# Mutating a minibinder against a DUF2173 family protein

The target is a DUF2173 family protein.

Target sequence: MATLSKLKELMSIPGAVAAGEFSDDGRLLAYYGDIDEKSAEIAAMMCAANKMMGNMQAKGWSAYTGKDGFYPVIGFAVAGGKYAACIMGNVGVFVELDKADFDKIFETLSKFI

Starting binder sequence: MNFFGYEFIFLELKDRTVIITAPSYPGLEKELEKLRGKGTLNDVFRVLREFSESPSDFYFVNIPDPR

Backbone model:
């Protein structure tokens, strides 16, 4: 479980608007930032679903191509409009796309897995 | 690979592999392929954003565990 101090540290990332932790089954465990609790609960469910789907897709690609290295998925980002959600393990940060440095974001997230 | 108007692109960057899911934009795969072996995540997102045509367009980048 991430502490509140870990989530607050993620908010130092340029463009960060919210950070959170979710369980593998989509439960919101903790959150911080410019987001209400209901939106954070929905985001937790979506992040857990995307993590599961990403791993299933990676297994499919391994089977189809006969190549290793797609699975397991350790992280992902989904972007659209003005925002991106970036996740590693069970911790994520929501960032403004205009300000995002994705290499730094995932480097920062990797400290907490 | 194309499915329901989306491209699924496997790309080995400089220091990691990514699986990119994005709308089937003309020229996108060709531009992403230029990053093979040398690009970063920022390069991938720069290209994806340059090709994005609508605020409702979404794209995904999955990051496999490094070996």
């Amino acid at each position: 479980m991430a502490t509140l101090s870990k989530l607050k540290e993620l908010m130092s990332i340029p463009g960060a608007v919210a950070a959170g932790e979710f369980s593998d089954d989509g439960r919101l465990l903790a959150y911080y930032g410019d987001i209400d609790e209901k939106s954070a609960e929905i985001a937790a469910m979506m992040c857990a679903a995307n993590k599961m789907m990403g791993n299933m897709q990676a297994k499919g690609w391994s089977a189809y191509t006969g190549k290793d290295g797609f699975y397991p998925v350790i992280g992902f980002a989904v972007a659209g409009g003005k925002y991106a959600a970036c996740i590693m393990g069970n911790v994520g940060v929501f960032v403004e796309l205009d300000k995002a440095d994705f290499d730094k974001i995932f480097e920062t997230l990797s400290k907490f897995i | 690979m194309n499915f329901f108007g989306y491209e699924f692109i496997f790309l080995e960057l400089k220091d990691r592999t990514v699986i990119i899911t994005a709308p089937s934009y003309p020229g996108l795969e060709k531009e992403l392929e230029k990053l093979r072996g040398k690009g970063t995540l920022n390069d991938v997102f720069r290209v994806l954003r340059e090709f994005s045509e609508s605020p409702s367009d979404f794209y995904f980048v999955n990051i496999p565990d490094p070996r």

Every structure and outcome described here comes from a model's prediction, and none was measured in an experiment.

## Design 1: N42Y

For the N42Y variant, predicted affinity falls relative to the starting binder. In the binder's second helix, N42 hydrogen-bonds to target D101 and D103 and to the backbone of target F102. Tyrosine keeps only the bond from its own backbone to D103, and binder R49 loses its salt bridge with target D98. The ring probably cannot fit where the small amide does. The starting binder remains the running best.

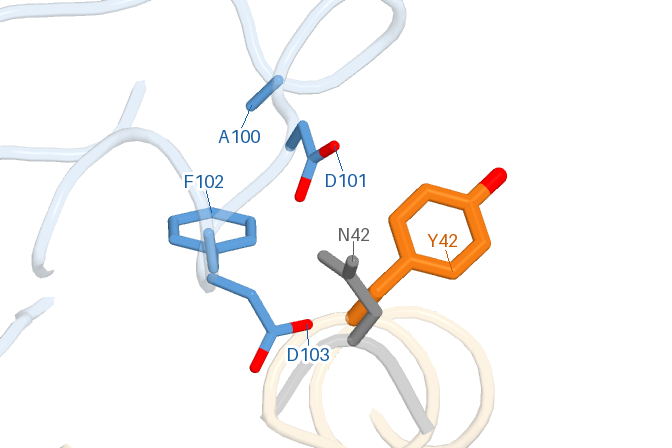
N42Y beside target D101, F102 and D103, with the old side chain in gray, the new one in orange and target residues in blue. Each close-up shows one of several predicted models, with close polar atoms joined by dashes; only those that persist from model to model count as bonds in the text.

## Design 2: F60Y

With F60Y, affinity is expected to stay put. On the binder's fourth strand, F60 rests against target V78. Tyrosine keeps that contact, reaches target N50, G54 and F76, and hydrogen-bonds to the N50 backbone. The extra contacts bring no clear gain, perhaps because taking a hydroxyl out of water has a cost. The binder keeps F60.

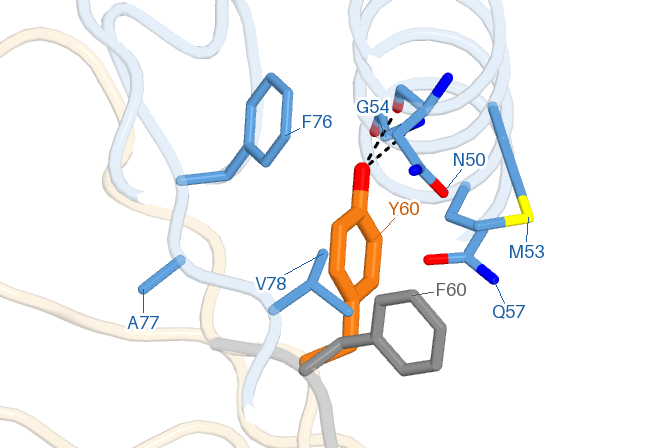
F60Y with target N50, G54, F76 and V78.

## Design 3: I19Y

Here's the takeaway for I19Y: predicted binding holds steady. On the binder's third strand, I19 touches target A58 and F70, whereas tyrosine touches only F70. The larger ring may make up for the lost contact, but the mutation is not carried forward.

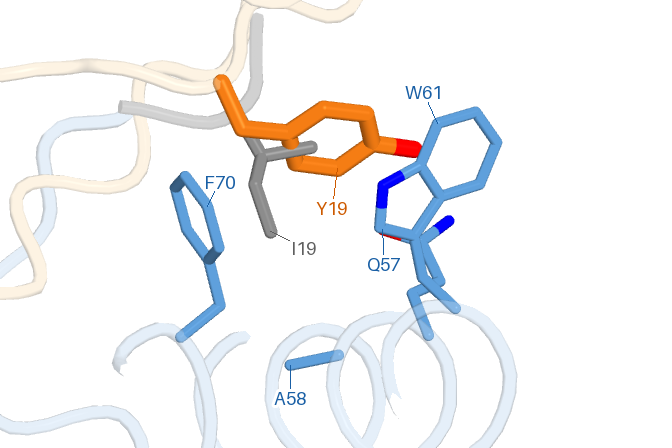
I19Y with target Q57, A58, W61 and F70.

## Design 4: N42K, F58H, V61W and P64S

Together, N42K, F58H, V61W and P64S are predicted to be affinity-reducing. Binder K42 trades the asparagine's side-chain hydrogen bonds for a salt bridge with target D101, and loop residue H58 only grazes target G80, where phenylalanine packed. On the binder's fourth strand, the new tryptophan lies against target A77 and F102, and S64 hydrogen-bonds to the backbone of target G69. The loss at position 42 may outweigh these gains, though no mutation is isolated here. None is kept.

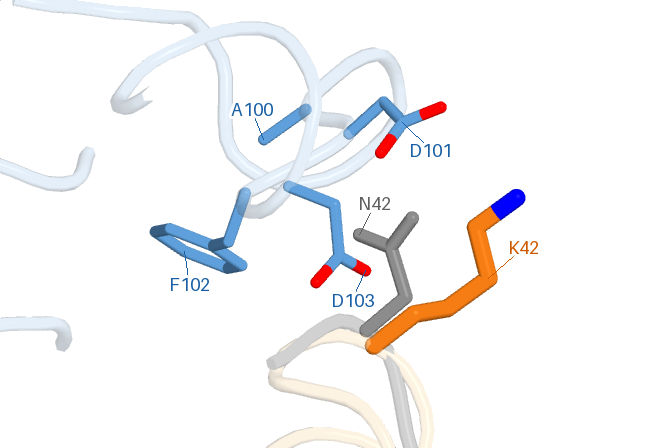
N42K with target A100, D101, F102 and D103.

## Design 5: N42E

When N42E is introduced into the running best, modelled binding declines. Glutamate still bonds to the backbone of target F102, but loses the asparagine's side-chain bonds to target D101 and D103 and brings a negative charge close to D101. The salt bridge from binder R49 to target D98 also disappears. This acidic patch seems to suit a neutral amide, which can both donate and accept hydrogen bonds, and N42 stays.

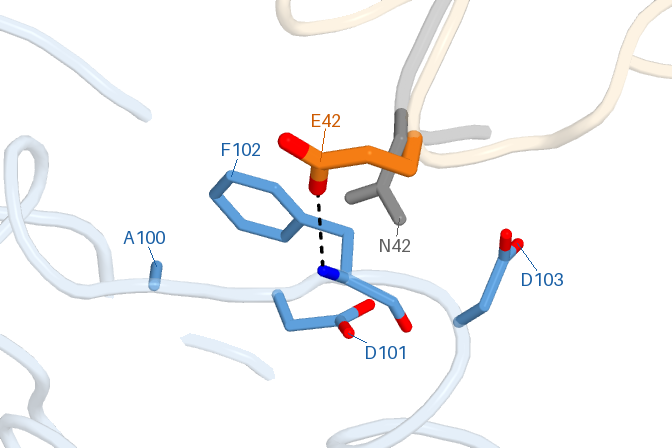
N42E with target D101, F102 and D103.

## Design 6: D65P

The model suggests that D65P leaves affinity far higher than before. In the loop after the binder's fourth strand, D65 touches target P72 and I74 and shares a backbone hydrogen bond with P72. Proline keeps only the I74 contact, but its neighbors shift: binder F60 moves from target V78 to G54 and F76, and binder N62 bonds to the backbone of target F70. Proline may help by stiffening the loop or by removing a charge beside nonpolar residues. This design becomes the running best.

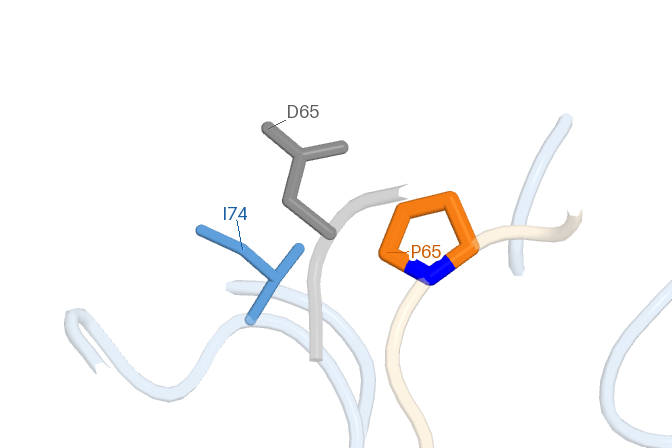
D65P beside target I74, with the old binder laid onto the new pose.

## Design 7: P55S

For the P55S variant, computed affinity falls sharply relative to the running best. Binder P55, in the loop before the fourth strand, makes a backbone hydrogen bond with target G81. Serine has no lasting contact with the target, and binder F60 and N62 lose the contacts they gained with D65P. Proline's rigid ring plausibly holds this loop in position, and it is retained.

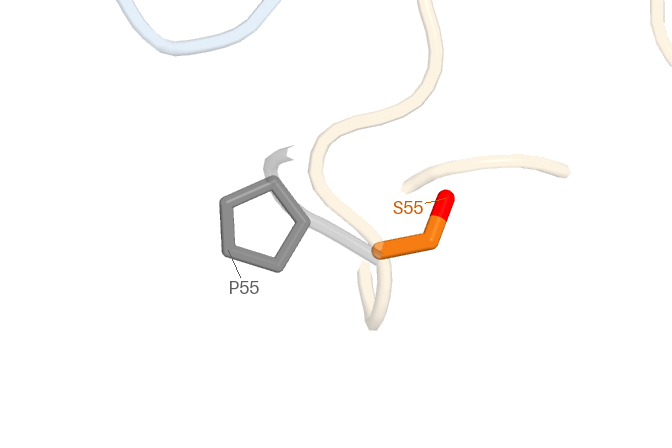
P55S, with the old binder laid onto the new pose and no target residue near enough to draw.

## Design 8: F45M

With F45M, the prediction is that affinity stays about the same. In the binder's second helix, F45 sits against target A77 and F102, while methionine touches only F102. A flexible hydrophobic chain appears to be an adequate substitute for the ring. The running best keeps F45.

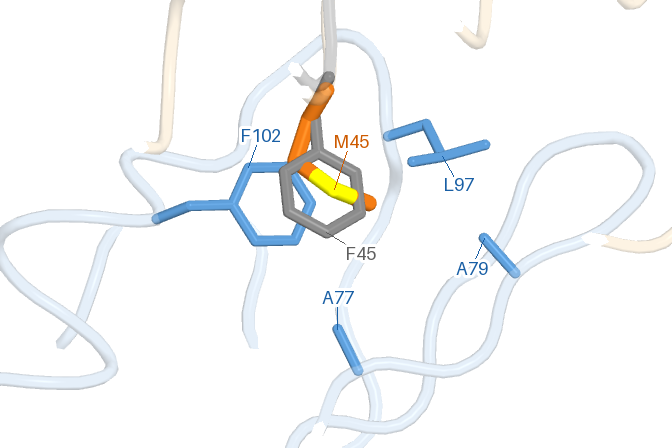
F45M with target A77, A79, L97 and F102.

## Design 9: F10L

The takeaway for F10L is that predicted binding improves. On the binder's second strand, both residues contact target W61 and F70, so their partners alone do not explain the gain. Elsewhere, binder T21 picks up a hydrogen bond to target Q57. The smaller leucine may let the sheet settle more comfortably against the target's aromatic rings. F10L joins D65P in the running best.

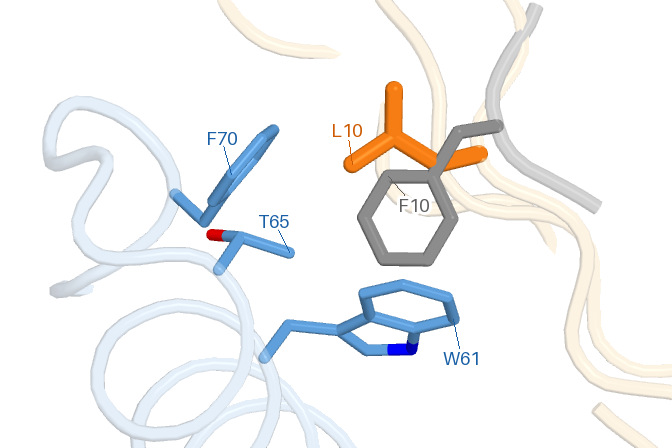
F10L with target W61, T65 and F70.

## Design 10: R67Q

The model marks R67Q as affinity-reducing. R67, the binder's last residue, has no persistent target contact, while glutamine hydrogen-bonds to the backbone of target G69. Although some contacts appear elsewhere, binder T17, I19 and N62 all lose interactions with target F70. The new bond may come at the price of a poorer fit around that ring. R67 stays.

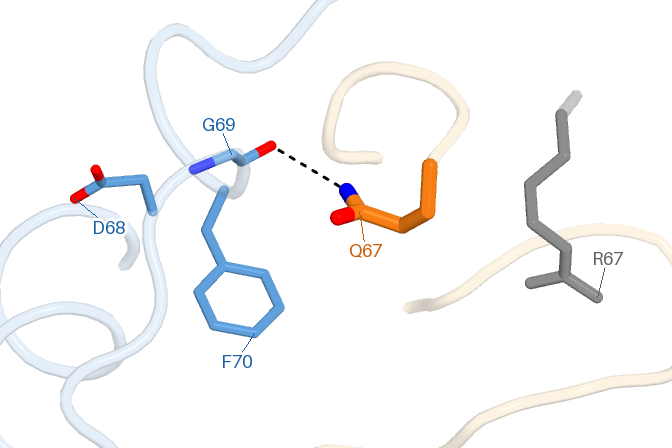
R67Q near target D68, G69 and F70, with the old binder laid onto the new pose.

## Design 11: P64L

When P64L enters the running best, binding is predicted to decline. At the end of the binder's fourth strand, P64 only brushes target G69 and G75. Leucine reaches target F70, while binder T17 and I19 lose touch with it. In this sequence, the exchange may cost more packing than it supplies, and the mutation is set aside.

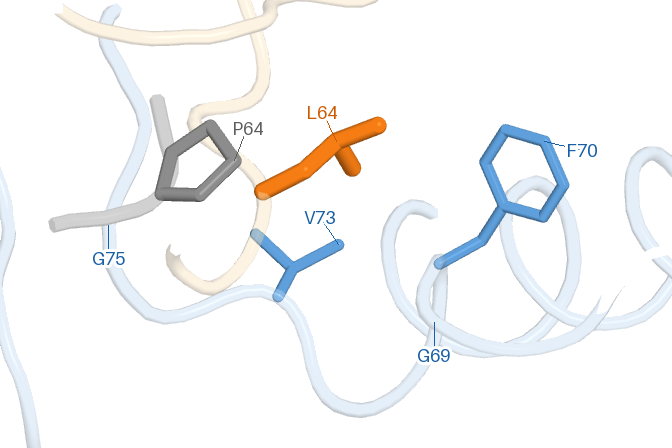
P64L with target G69, F70, V73 and G75.

## Design 12: D57N

The model suggests that D57N leaves affinity lower than before. In this binder loop, aspartate and asparagine alike make only glancing contact with target A79, G80 and G81, so the local contacts do not explain the drop. Farther away, binder F8 parts from target Q57, and binder T17 from target F70. D57 is retained.

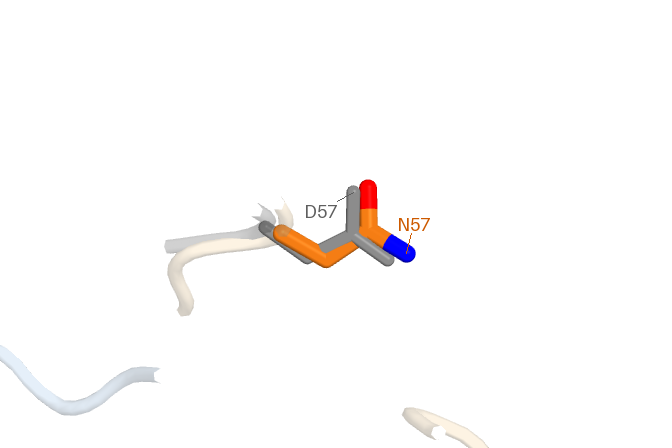
D57N, with no target residue close enough to be drawn.

## Design 13: N42G, F45Y, Y59N and P64I

For the variant with N42G, F45Y, Y59N and P64I, predicted affinity falls steeply. Binder G42 has no side chain to bond with target D101, F102 or D103. Binder N59 keeps the backbone bond to target A79 but loses the tyrosine's packing there. In return, binder Y45 hydrogen-bonds to the backbone of target A77, and binder I64 meets target F70. The losses at 42 and 59 are plausible causes, but their effects cannot be separated from the rest. The running best is unchanged.

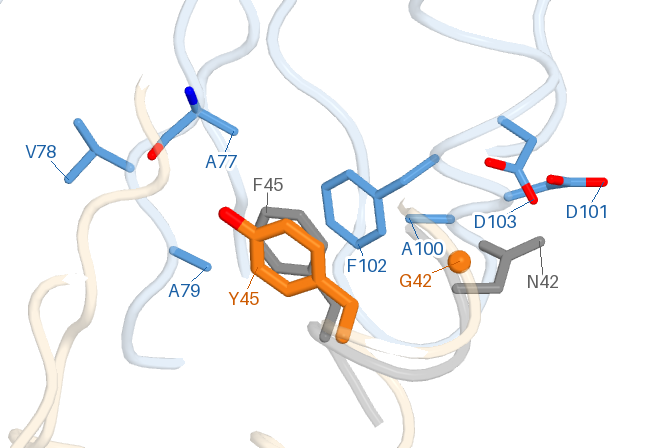
N42G and F45Y with target A77, A79, D101, F102 and D103.

## Design 14: N42R, P55I, F60S and V61W

With N42R, P55I, F60S and V61W together, affinity is expected to decrease greatly. Binder R42 replaces the asparagine's hydrogen bonds with a salt bridge to target D101, and binder I55 loses the bond to target G81. Serine at 60 gives up packing against target N50, M53, G54 and F76. The binder's new tryptophan touches target G75, F76, A77 and F106, but its backbone no longer pairs with A77. Several anchors seem to loosen at once, and none of the mutations is kept.

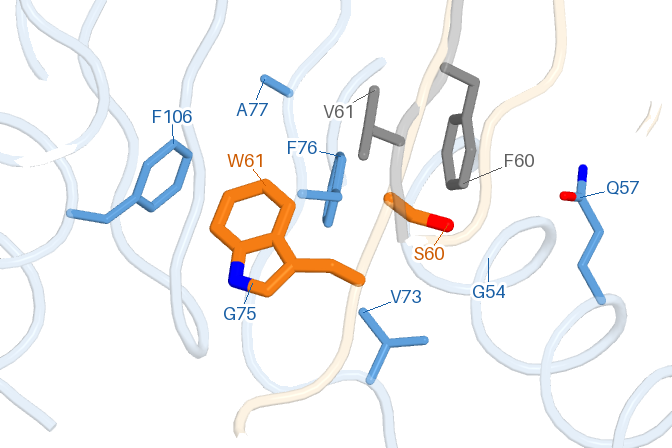
F60S and V61W near target G54, Q57, F76, A77 and F106, with the old binder laid onto the new pose.

## Design 15: F45M, F58I, F60T and P64L

Here's the takeaway for F45M, F58I, F60T and P64L combined: modelled binding improves. Binder M45 preserves contact with target A77 and F102, while I58 sits more loosely by target G80. Binder T60 rests on target V78, leaving the phenylalanine's broader patch, and binder L64 reaches target F70. Binder R49 also regains its salt bridge with target D98.

Threonine favors strands, which may help, but no single mutation can take the credit. Alone, F45M is about neutral and P64L is unfavorable, so a mutation's effect may depend on its neighbors. All four pass into the running best.

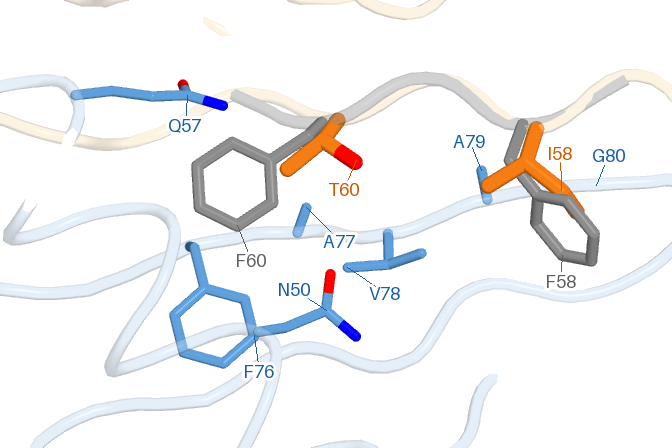
F60T and F58I with target N50, F76, V78, A79 and G80.

## Design 16: L10Y, I58P, T60F and P65K

As a set, L10Y, I58P, T60F and P65K are computed to be affinity-reducing. Binder Y10 keeps leucine's partners, target W61 and F70, and binder F60 adds contact with target N50. Binder K65 gains a backbone bond to target P72 but loses proline's contact with F70. Binder P58 only skims the target, and nearby P55 loses its bond to target G81. Changes in loop shape on either side of the fourth strand could be responsible, though the individual effects are unresolved. The set is dropped.

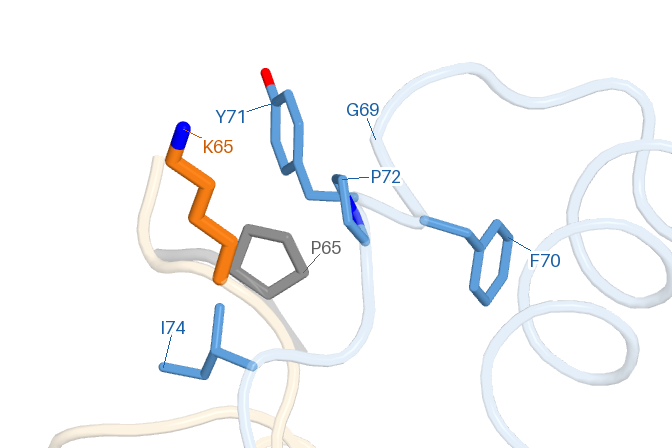
P65K with target F70, P72 and I74.

## Design 17: R49K

When R49K is introduced into the running best, predicted binding holds steady. From the binder's second helix, R49 lies against target L97 and forms a salt bridge with target D98, which lysine scarcely reaches. These contacts may contribute little, or a nearby positive charge may be enough. R49 stays.

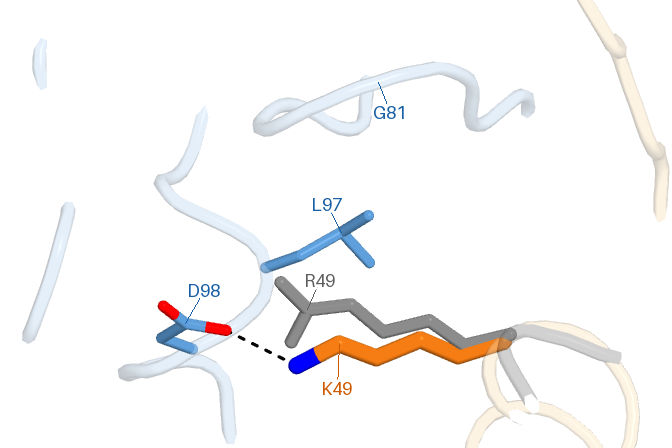
R49K with target G81, L97 and D98.

## The overall best design

Design 15 is the overall best, carrying F10L, F45M, F58I, F60T, P64L and D65P. It is predicted to bind far better than the starting binder, and its interface is modelled with confidence.

Final binder sequence: MNFFGYEFILLELKDRTVIITAPSYPGLEKELEKLRGKGTLNDVMRVLREFSESPSDIYTVNILPPR

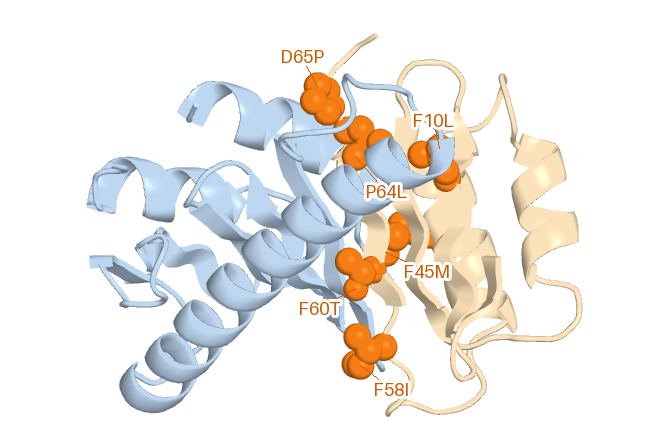
The whole final complex, with the target in pale blue, the binder in pale orange and side chains that differ from the start as orange spheres.

## What this target wants from a binder

The predictions favor a binder strand paired with the target's backbone: Y59 with target A79, V61 with target A77, and I63 with target I74 and G75. In the flanking loops they favor proline at binder positions 55 and 65, the sites of the largest single-mutation effects.

On the binder's second helix, they favor asparagine at 42, facing target D101 and D103. Every design that replaces it fares worse, whether with a bulky, charged or minimal residue. Nearby, binder L41 and either methionine or phenylalanine at 45 give hydrophobic cover to target F102, while position 49 accepts arginine or lysine. On the binder's sheet, leucine at 10 is preferred to phenylalanine against target W61 and F70. Threonine at 60 and leucine at 64 are supported only in combination with M45 and I58.

The predictions argue against replacing binder N42 or P55, and against D57N and R67Q, even though D57 and R67 make little contact with the target. They also caution against choosing a mutation just because it adds a contact, since the gain can come with losses elsewhere in the interface.